# Shaping a minibinder against a DUF192 protein

The starting design is a 64-residue minibinder that sits on a DUF192 domain-containing protein from Comamonadaceae. Its two helices lie against a target helix and the loop that follows, while its single strand pairs with strands of the target. Every structure and outcome here comes from computer prediction, and none from experiment.

Target sequence: MHRIDAQVAADPVQRELGLMYRRYMPKNEGMLFVFERPTIQCFWMRNTVLPLTVAFVAEDGTIVQFADMEPLSNRSHCSRVAVRYVLEMHQGWFAQRGIREGMRIHGGPFDP

Starting binder: MEEFPFSPYNEEQKKRALKNLKEISEYGKENLDKEDYEYLMSILKELIEKGLFYSLRLEIPIPQ

Computed backbone of the complex, before any changes:
């Protein structure tokens, strides 16, 4: 099992801040963004210097899409389908571990 | 569906979080215009006042 310690961003103020201005994050730490309902989610790297990969995650924990995001870019990376969860990790974290679209995340909201 | 197994930050996590917030405020003071800095500080204040420091353990199976 690959383990993740996810900071929770469920409140709008938590989601607004995200990982902006952060200069350090432990290797296996990330942030799970939680939205009230599934929608097309758009993420960017405004004021964000850590290179990140986002995983857009379905309600059952299935990773439906990845996007590698460039530090400090205002370019939006939007999910192709409505999702309720987005997980940000250090860029390359998933690829280095062979984690691909279609694999499932367990724990938290994904455990019935 | 609103109930997740959230874990409040432990003391080490809280210390790191507060250090991160301090660094964020110092960067903002030096680098943001007044309006953006005030907005940033309002966000940080709300995070602290609401105690919005929670974490989750997530797991992904190792591919075979």
């Amino acid at each position: 099992m690959h383990r993740i310690d996810a900071q929770v961003a469920a409140d709008p103020v938590q989601r607004e801040l995200g990982l902006m201005y952060r200069r350090y994050m432990p290797k296996n730490e990330g942030m799970l963004f939680v939205f009230e309902r599934p929608t097309i989610q758009c993420f960017w790297m405004r004021n964000t210097v850590l290179p990140l990969t986002v995983a857009f995650v379905a309600e059952d924990g299935t990773i439906v899409q990845f996007a590698d995001m460039e530090p400090l870019s205002n370019r939006s990376h939007c999910s192709r389908v409505a999702v309720r969860y987005v997980l940000e990790m250090h860029q390359g974290w998933f690829a280095q571990r062979g984690i691909r679209e279609g694999m499932r995340i367990h724990g938290g909201p994904f455990d019935p | 569906m609103e109930e997740f197994p959230f874990s409040p930050y432990n003391e080490e996590q809280k210390k790191r979080a507060l250090k991160n917030l301090k660094e964020i405020s110092e960067y903002g003071k030096e680098n943001l215009d007044k309006e953006d800095y005030e907005y940033l500080m309002s966000i940080l204040k709300e995070l602290i006042e609401k105690g919005l420091f929670y974490s989750l353990r997530l797991e992904i199976p190792i591919p075979q």

The binder's helices cover target Val13, Glu16, Leu17 and Tyr21. Along the binder's strand, Tyr54, Leu56, Leu58 and Ile60 form backbone hydrogen bonds with target Val8, Ala6, Ile4 and His2, respectively. Each variant is compared with the parent, meaning the best design so far.

## The second helix, strand and flanking loops

Problem: What happens when p.Leu47Gln, p.Lys50Glu and p.Glu59Trp are made together?

Solution: The variant is computed to be strongly unfavorable and is dropped. In the parent, binder Leu47 rests on target Val13 and Gln14, while binder Lys50 and Glu59 form salt bridges with target Asp11 and Arg3. Losing a nonpolar contact along with these charge pairs could explain the result, but the variant cannot be placed reliably, so its contacts are unknown.

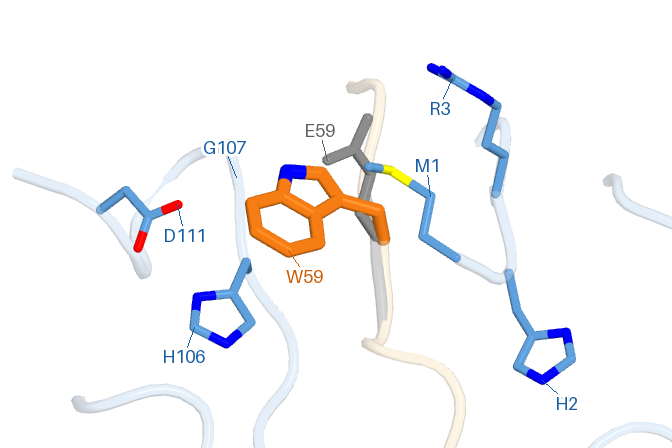
The p.Glu59Trp change, old side chain in gray and new in orange, with target residues including Met1, Arg3 and His106 in blue. In every panel, a dashed line is a polar contact in that particular model; the text follows the consensus of the predictions, so the two can differ.

Problem: How does the binder take new charges near its N terminus, p.Phe6Arg and p.Tyr9Glu?

Solution: The pair is computed to be neutral, and the parent stays. Binder Phe6 lay against target Val8, and binder Tyr9 grazed target Gln7. Neither replacement keeps a steady contact, which suggests that these positions contribute little.

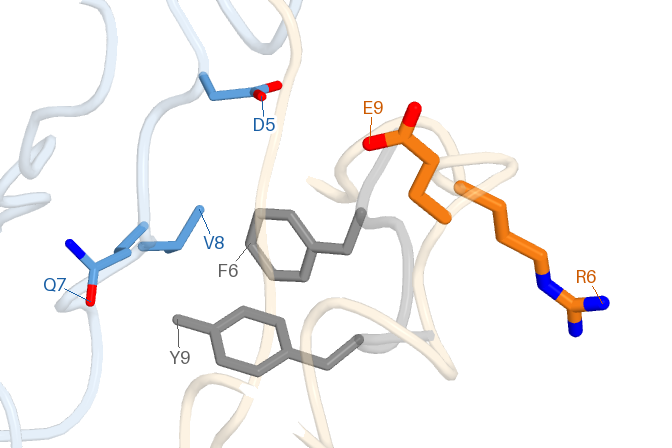
Changes p.Phe6Arg and p.Tyr9Glu with target Asp5, Gln7 and Val8.

Problem: What follows from p.Asp33Pro, p.Glu46Lys and p.Pro61Glu?

Solution: No real difference is computed, so none is kept. Binder Lys46 still meets target Val13 and removes a like-charge approach to target Asp11. Binder Glu61 keeps the proline's contact with target Met1 but loses target His106, and binder position 33 stays off the interface. The effects may be small, or they may cancel.

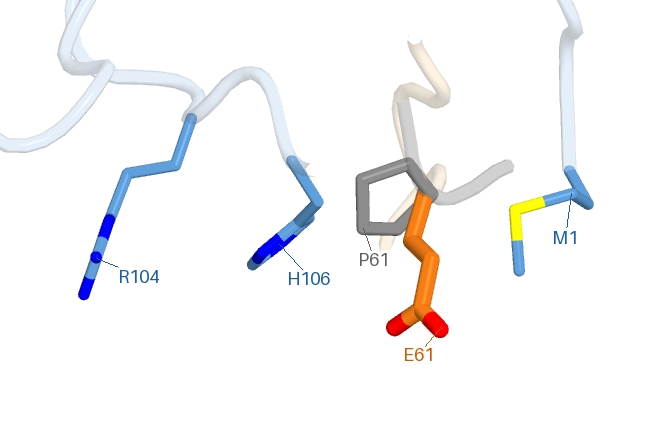
Change p.Pro61Glu with target Met1, Arg104 and His106.

Problem: How do p.Ile43Met and p.Ile62Pro fare?

Solution: They are computed to be favorable and give a new parent. Binder Ile43 lay against target Glu16, and the methionine also reaches target Val13 and Leu17. Its longer, flexible chain plausibly fits this helix surface better. Binder position 62 loosens its hold on target Met1 and His2, though the effects of the two changes cannot be separated.

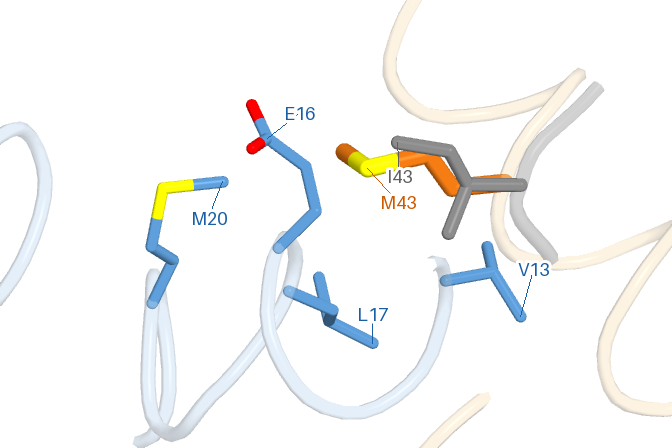
Change p.Ile43Met with target Val13, Glu16, Leu17 and Met20.

Problem: What should we expect of p.Leu47Pro, p.Ser55Glu and p.Leu56Pro?

Solution: This set is computed to be highly unfavorable and is discarded. No dependable arrangement of the complex emerges. In the parent, binder Leu47 meets target Val13 and Gln14, and binder Leu56 pairs with the backbone of target Ala6, which binder Ser55 only brushes. Proline lacks an amide hydrogen, so it probably disrupts both the helix and the strand pairing.

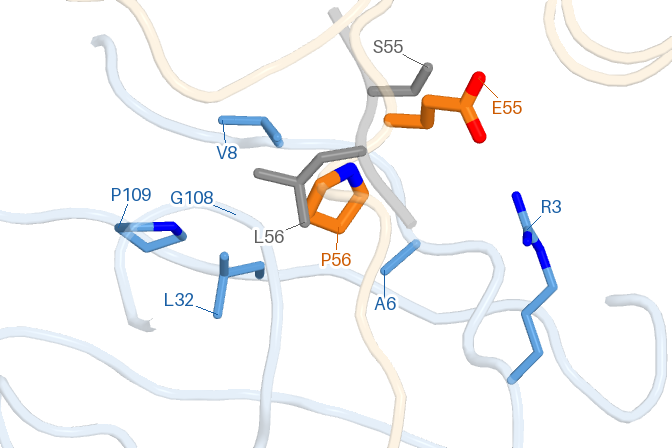
Changes p.Leu56Pro and p.Ser55Glu with target Ala6, Val8 and Gly108.

Problem: And what of p.Leu47Ile with p.Ser55Tyr, at two of the same positions?

Solution: The computed effect is favorable, and both carry forward. Binder Ile47 keeps target Val13 but lets go of target Gln14. Binder Tyr55, like the serine, only skims target Ala6 and Val8, now along with Gln7. These contacts do not readily explain the gain.

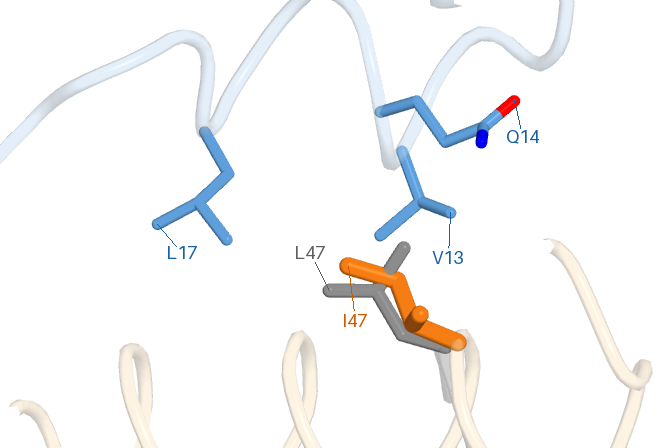
Change p.Leu47Ile with target Val13, Gln14 and Leu17.

Problem: What does shortening two neighbors, through p.Glu46Asp and p.Ile47Val, do?

Solution: It is computed to be unfavorable, so the parent stands. Binder Asp46, like the glutamate, touches target Val13 and sits near the negative target Asp11. Binder position 47 shifts from target Val13 to Gln14. Valine may cover the nonpolar patch less well, although the aspartate, a poorer helix former, could also contribute.

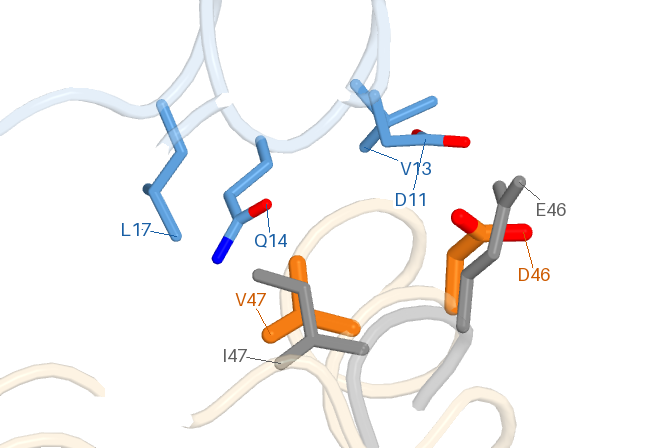
Changes p.Glu46Asp and p.Ile47Val with target Asp11, Val13, Gln14 and Leu17.

## The strand and the loop leading into it

Problem: Where do p.Arg16Lys, p.Glu59Gly and p.Pro61Glu take the design?

Solution: The variant is computed to be favorable and becomes the parent. Binder Lys16 preserves the salt bridge to target Glu29. Binder Gly59 gives up target Met1 and the salt bridge to target Arg3, yet retains its backbone bond to target His106, so the glutamate side chain appears dispensable. Binder Glu61 again holds only target Met1. Elsewhere, binder Tyr27, Ile47 and Tyr55 gain contact with target Arg23, Gln14 and Ala6, respectively, perhaps reflecting better overall seating.

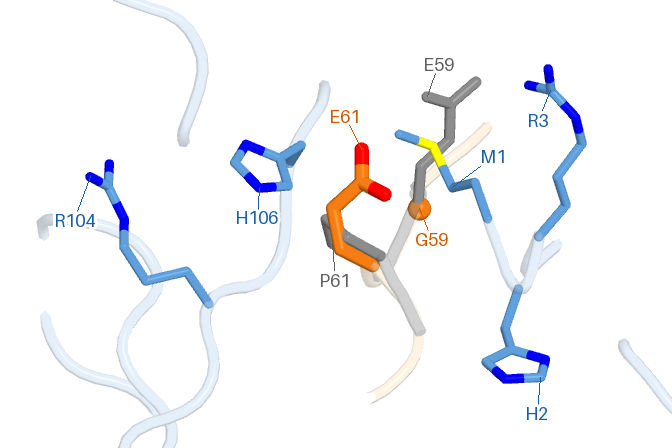
Changes p.Glu59Gly and p.Pro61Glu with target Met1, Arg3 and His106.

Problem: What results from p.Gln13Asp, p.Glu46Lys and p.Leu52Glu?

Solution: Together they are computed to be favorable, and all three are kept. Binder position 13 has no steady contact before or after. Binder Glu52 loses the leucine's packing against target Asp11 and Gln14 but keeps the backbone hydrogen bond to the latter. Binder Lys46 stays on target Val13 and probably eases repulsion from target Asp11. That same change appeared in a neutral variant, however, so it cannot take sole credit.

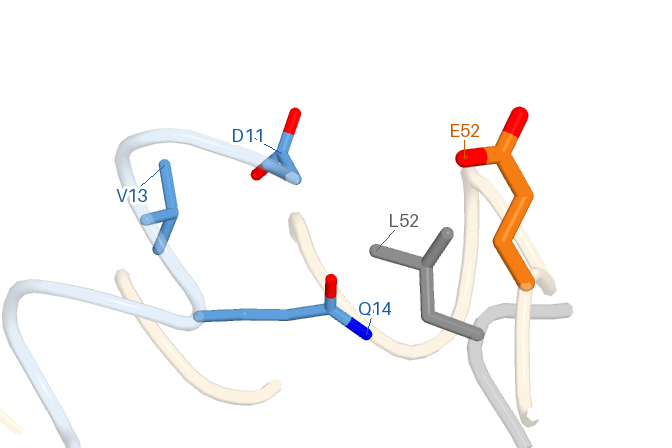
Change p.Leu52Glu with target Asp11, Val13 and Gln14.

Problem: How does the design respond to p.Tyr55Ser, p.Gly59Leu and p.Glu61Ser?

Solution: The response is computed to be unfavorable, and the parent remains. Binder Tyr55 by now lies against target Ala6, Gln7 and Glu29, and binder Glu61 against target Met1, whereas both serines make only glancing contact. Binder Leu59 adds packing with target Met1 and Arg3, which apparently does not compensate.

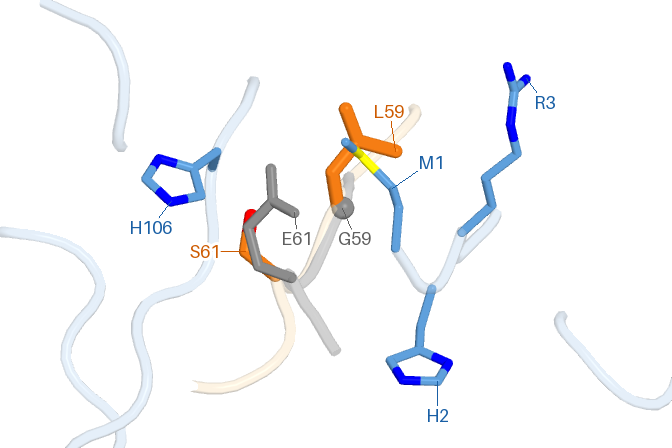
Changes p.Gly59Leu and p.Glu61Ser with target Met1, His2, Arg3 and His106.

Problem: What about p.Phe4Leu, p.Leu56Val and p.Glu61Asn?

Solution: The variant is computed to be level with the parent and is not adopted. Binder Val56 reproduces the leucine's backbone bond to target Ala6 and its packing with target Val8 and Gly108, consistent with valine's preference for strands. Binder position 4 moves from target Val34 and Pro109 to target Val8 and Ala10, while binder Asn61 only grazes target Met1 and nearby residues.

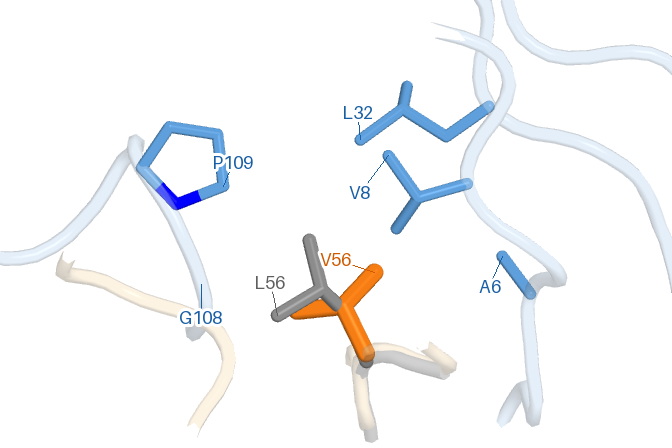
Change p.Leu56Val with target Ala6, Val8 and Gly108.

## The helical face and the strand's side chains

Problem: What is the effect of p.Lys16Arg, p.Leu21Phe and p.Leu58Phe?

Solution: A strongly unfavorable effect is computed, and the changes are dropped. Binder Arg16 bridges to target Asp5 as well as Glu29, and binder position 21 remains peripheral. Binder Phe58 keeps its backbone bond, adds packing with target Ile4, Leu32 and Leu87, and loses target Phe110. The ring may crowd a site suited to leucine, though it is not tested alone. Touching more residues need not mean fitting better.

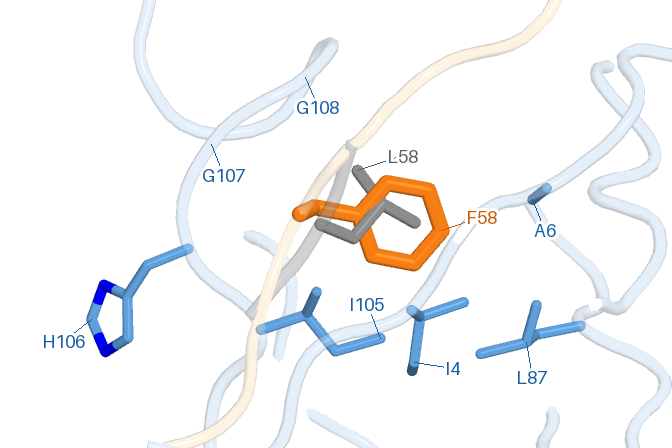
Change p.Leu58Phe with target Ile4, Ala6, Leu87 and Ile105.

Problem: How do two aromatic changes, p.Leu40Trp and p.Gly59Tyr, turn out?

Solution: They are computed to be very unfavorable, leaving the parent in place. Binder position 40 leaves target Tyr21 for target Glu16, Leu17 and Met20, while binder Met43 loses target Glu16 and Leu17. The tryptophan may be displacing its neighbor. Binder Tyr59 keeps the backbone bond and adds packing with target Met1 and His106, and its share of the loss is unknown.

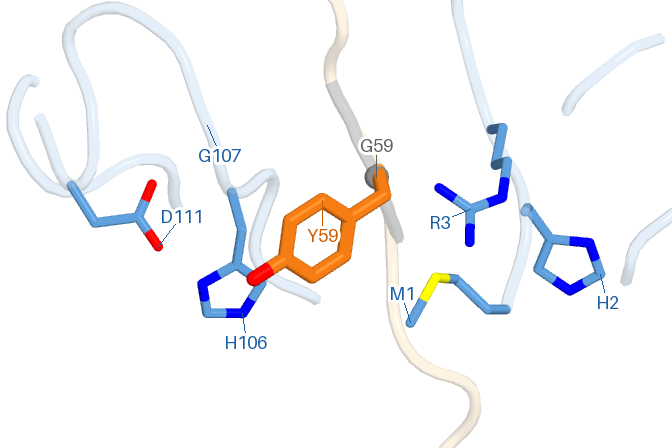
Change p.Gly59Tyr with target Met1, Arg3 and His106.

Problem: What comes of pairing p.Phe4Leu with p.Gly59Gln?

Solution: The computed outcome is essentially unchanged, so neither is kept. Binder Leu4 loses target Val34 and Pro109, while binder Gln59 lies against target Met1 and His106 with its backbone bond intact. Glycine therefore seems not to be the only workable residue here.

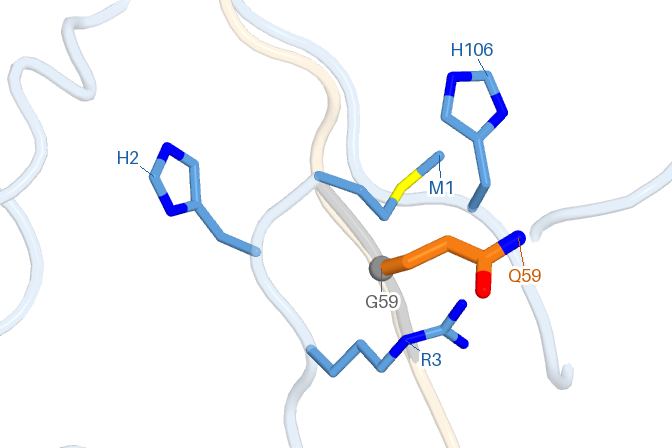
Change p.Gly59Gln with target Met1, His2, Arg3 and His106.

Problem: What do p.Lys16Glu and p.Arg57His bring?

Solution: This pair is computed to be unfavorable and is set aside. At binder position 16, the salt bridge with target Glu29 becomes a meeting of like charges. At binder position 57, the salt bridge with target Asp5 becomes a hydrogen bond from a mostly uncharged histidine. Both shifts suggest that these target acids prefer positive partners.

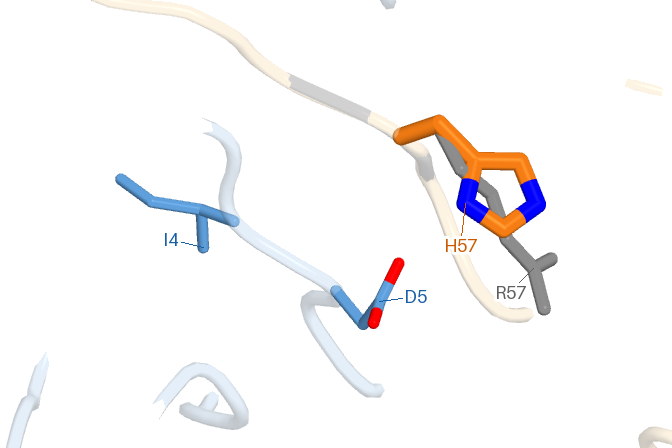
Change p.Arg57His with target Ile4 and Asp5.

Problem: How do p.Phe6Tyr, p.Leu32Ile and p.Tyr54Leu compare with the parent?

Solution: They are computed to be about even with it and do not carry forward. Binder Ile32 still meets target Tyr21, and binder Leu54 retains both backbone pairing and packing with target Val8, so a ring seems unnecessary there. Binder Tyr6 leaves target Val8 and Ala10 and merely brushes target Gly108.

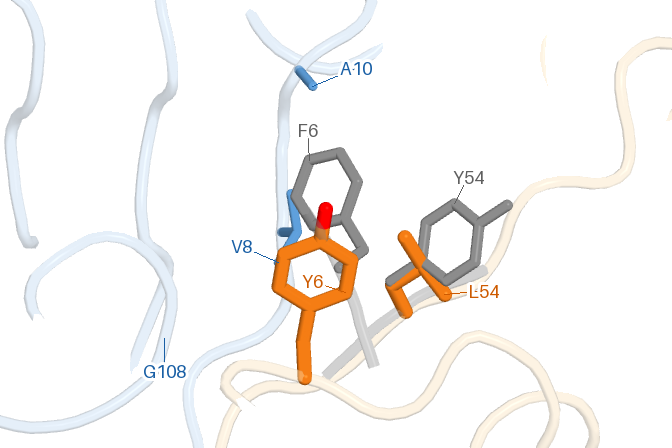
Changes p.Tyr54Leu and p.Phe6Tyr with target Val8, Ala10 and Gly108.

Problem: What happens with p.Asn20Trp, p.Leu58Tyr and p.Gly59Ser?

Solution: The variant is computed to be unfavorable by a wide margin and is discarded. Binder position 20 stays against target Arg22, and binder Ser59 keeps its backbone bond while adding target Met1. Binder Tyr58 gains packing with target Ile4 and Leu87 and loses target Phe110, much as phenylalanine did. The repetition points to a poor fit for rings here, although the accompanying changes prevent a firm conclusion.

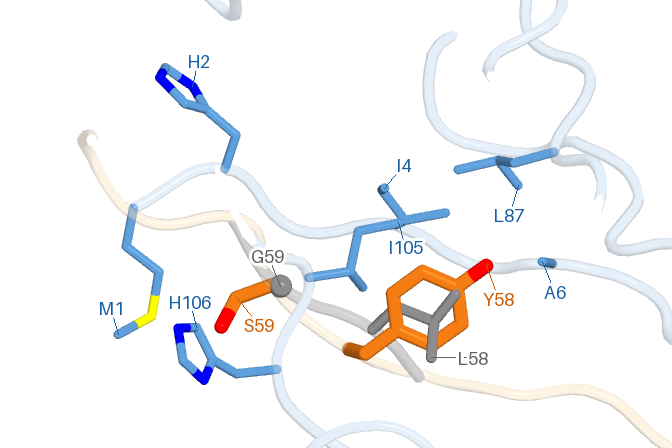
Changes p.Leu58Tyr and p.Gly59Ser with target Met1, Ile4, Ala6, Leu87 and His106.

## The whole interface

The best design is the parent formed when p.Gln13Asp, p.Glu46Lys and p.Leu52Glu are added. It also carries p.Arg16Lys, p.Ile43Met, p.Leu47Ile, p.Ser55Tyr, p.Glu59Gly, p.Pro61Glu and p.Ile62Pro. It is computed to be far more favorable than the start, with a confidently predicted interface.

Final binder: MEEFPFSPYNEEDKKKALKNLKEISEYGKENLDKEDYEYLMSMLKKIIEKGEFYYLRLGIEPPQ

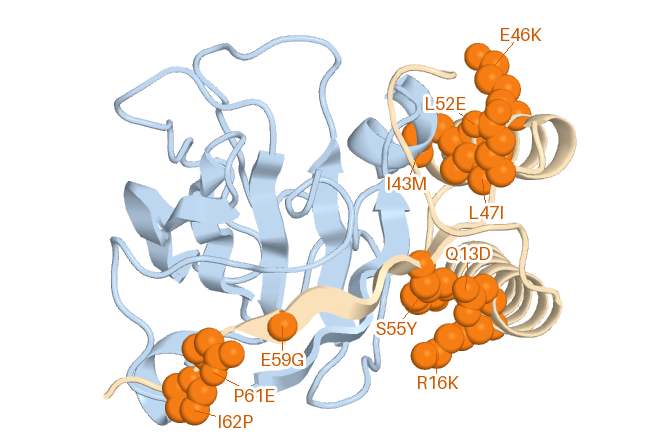
The final complex, with the target pale blue, the binder pale orange and side chains that differ from the start as orange spheres.

The predictions favor an unbroken binder strand from position 54 to 60, paired with target Val8, Ala6, Ile4 and His2 on one side and target His106 on the other. Its nonpolar face is best served by leucine or valine at 56 and leucine at 58, with binder Ile60 reaching target Phe94, Ile99 and Ile105. Binder Tyr55 features in the preferred designs, while position 54 accepts tyrosine or leucine and position 59 glycine or glutamine.

On the helices, they favor medium-sized nonpolar side chains: binder Met43 and Ile47 over target Val13 and Leu17, and binder Ile24, Leu32 and Leu40 around target Tyr21. They also favor positive charges facing the target's acids, with binder Lys16, Lys50 and Arg57 meeting target Glu29, Asp11 and Asp5.

Because every variant combines changes, the warnings are inferences too. The predictions argue against proline within the binder's second helix or strand, aromatic rings at 40 or 58, a polar or shorter side chain at 47, and negative charge at 16 or 50.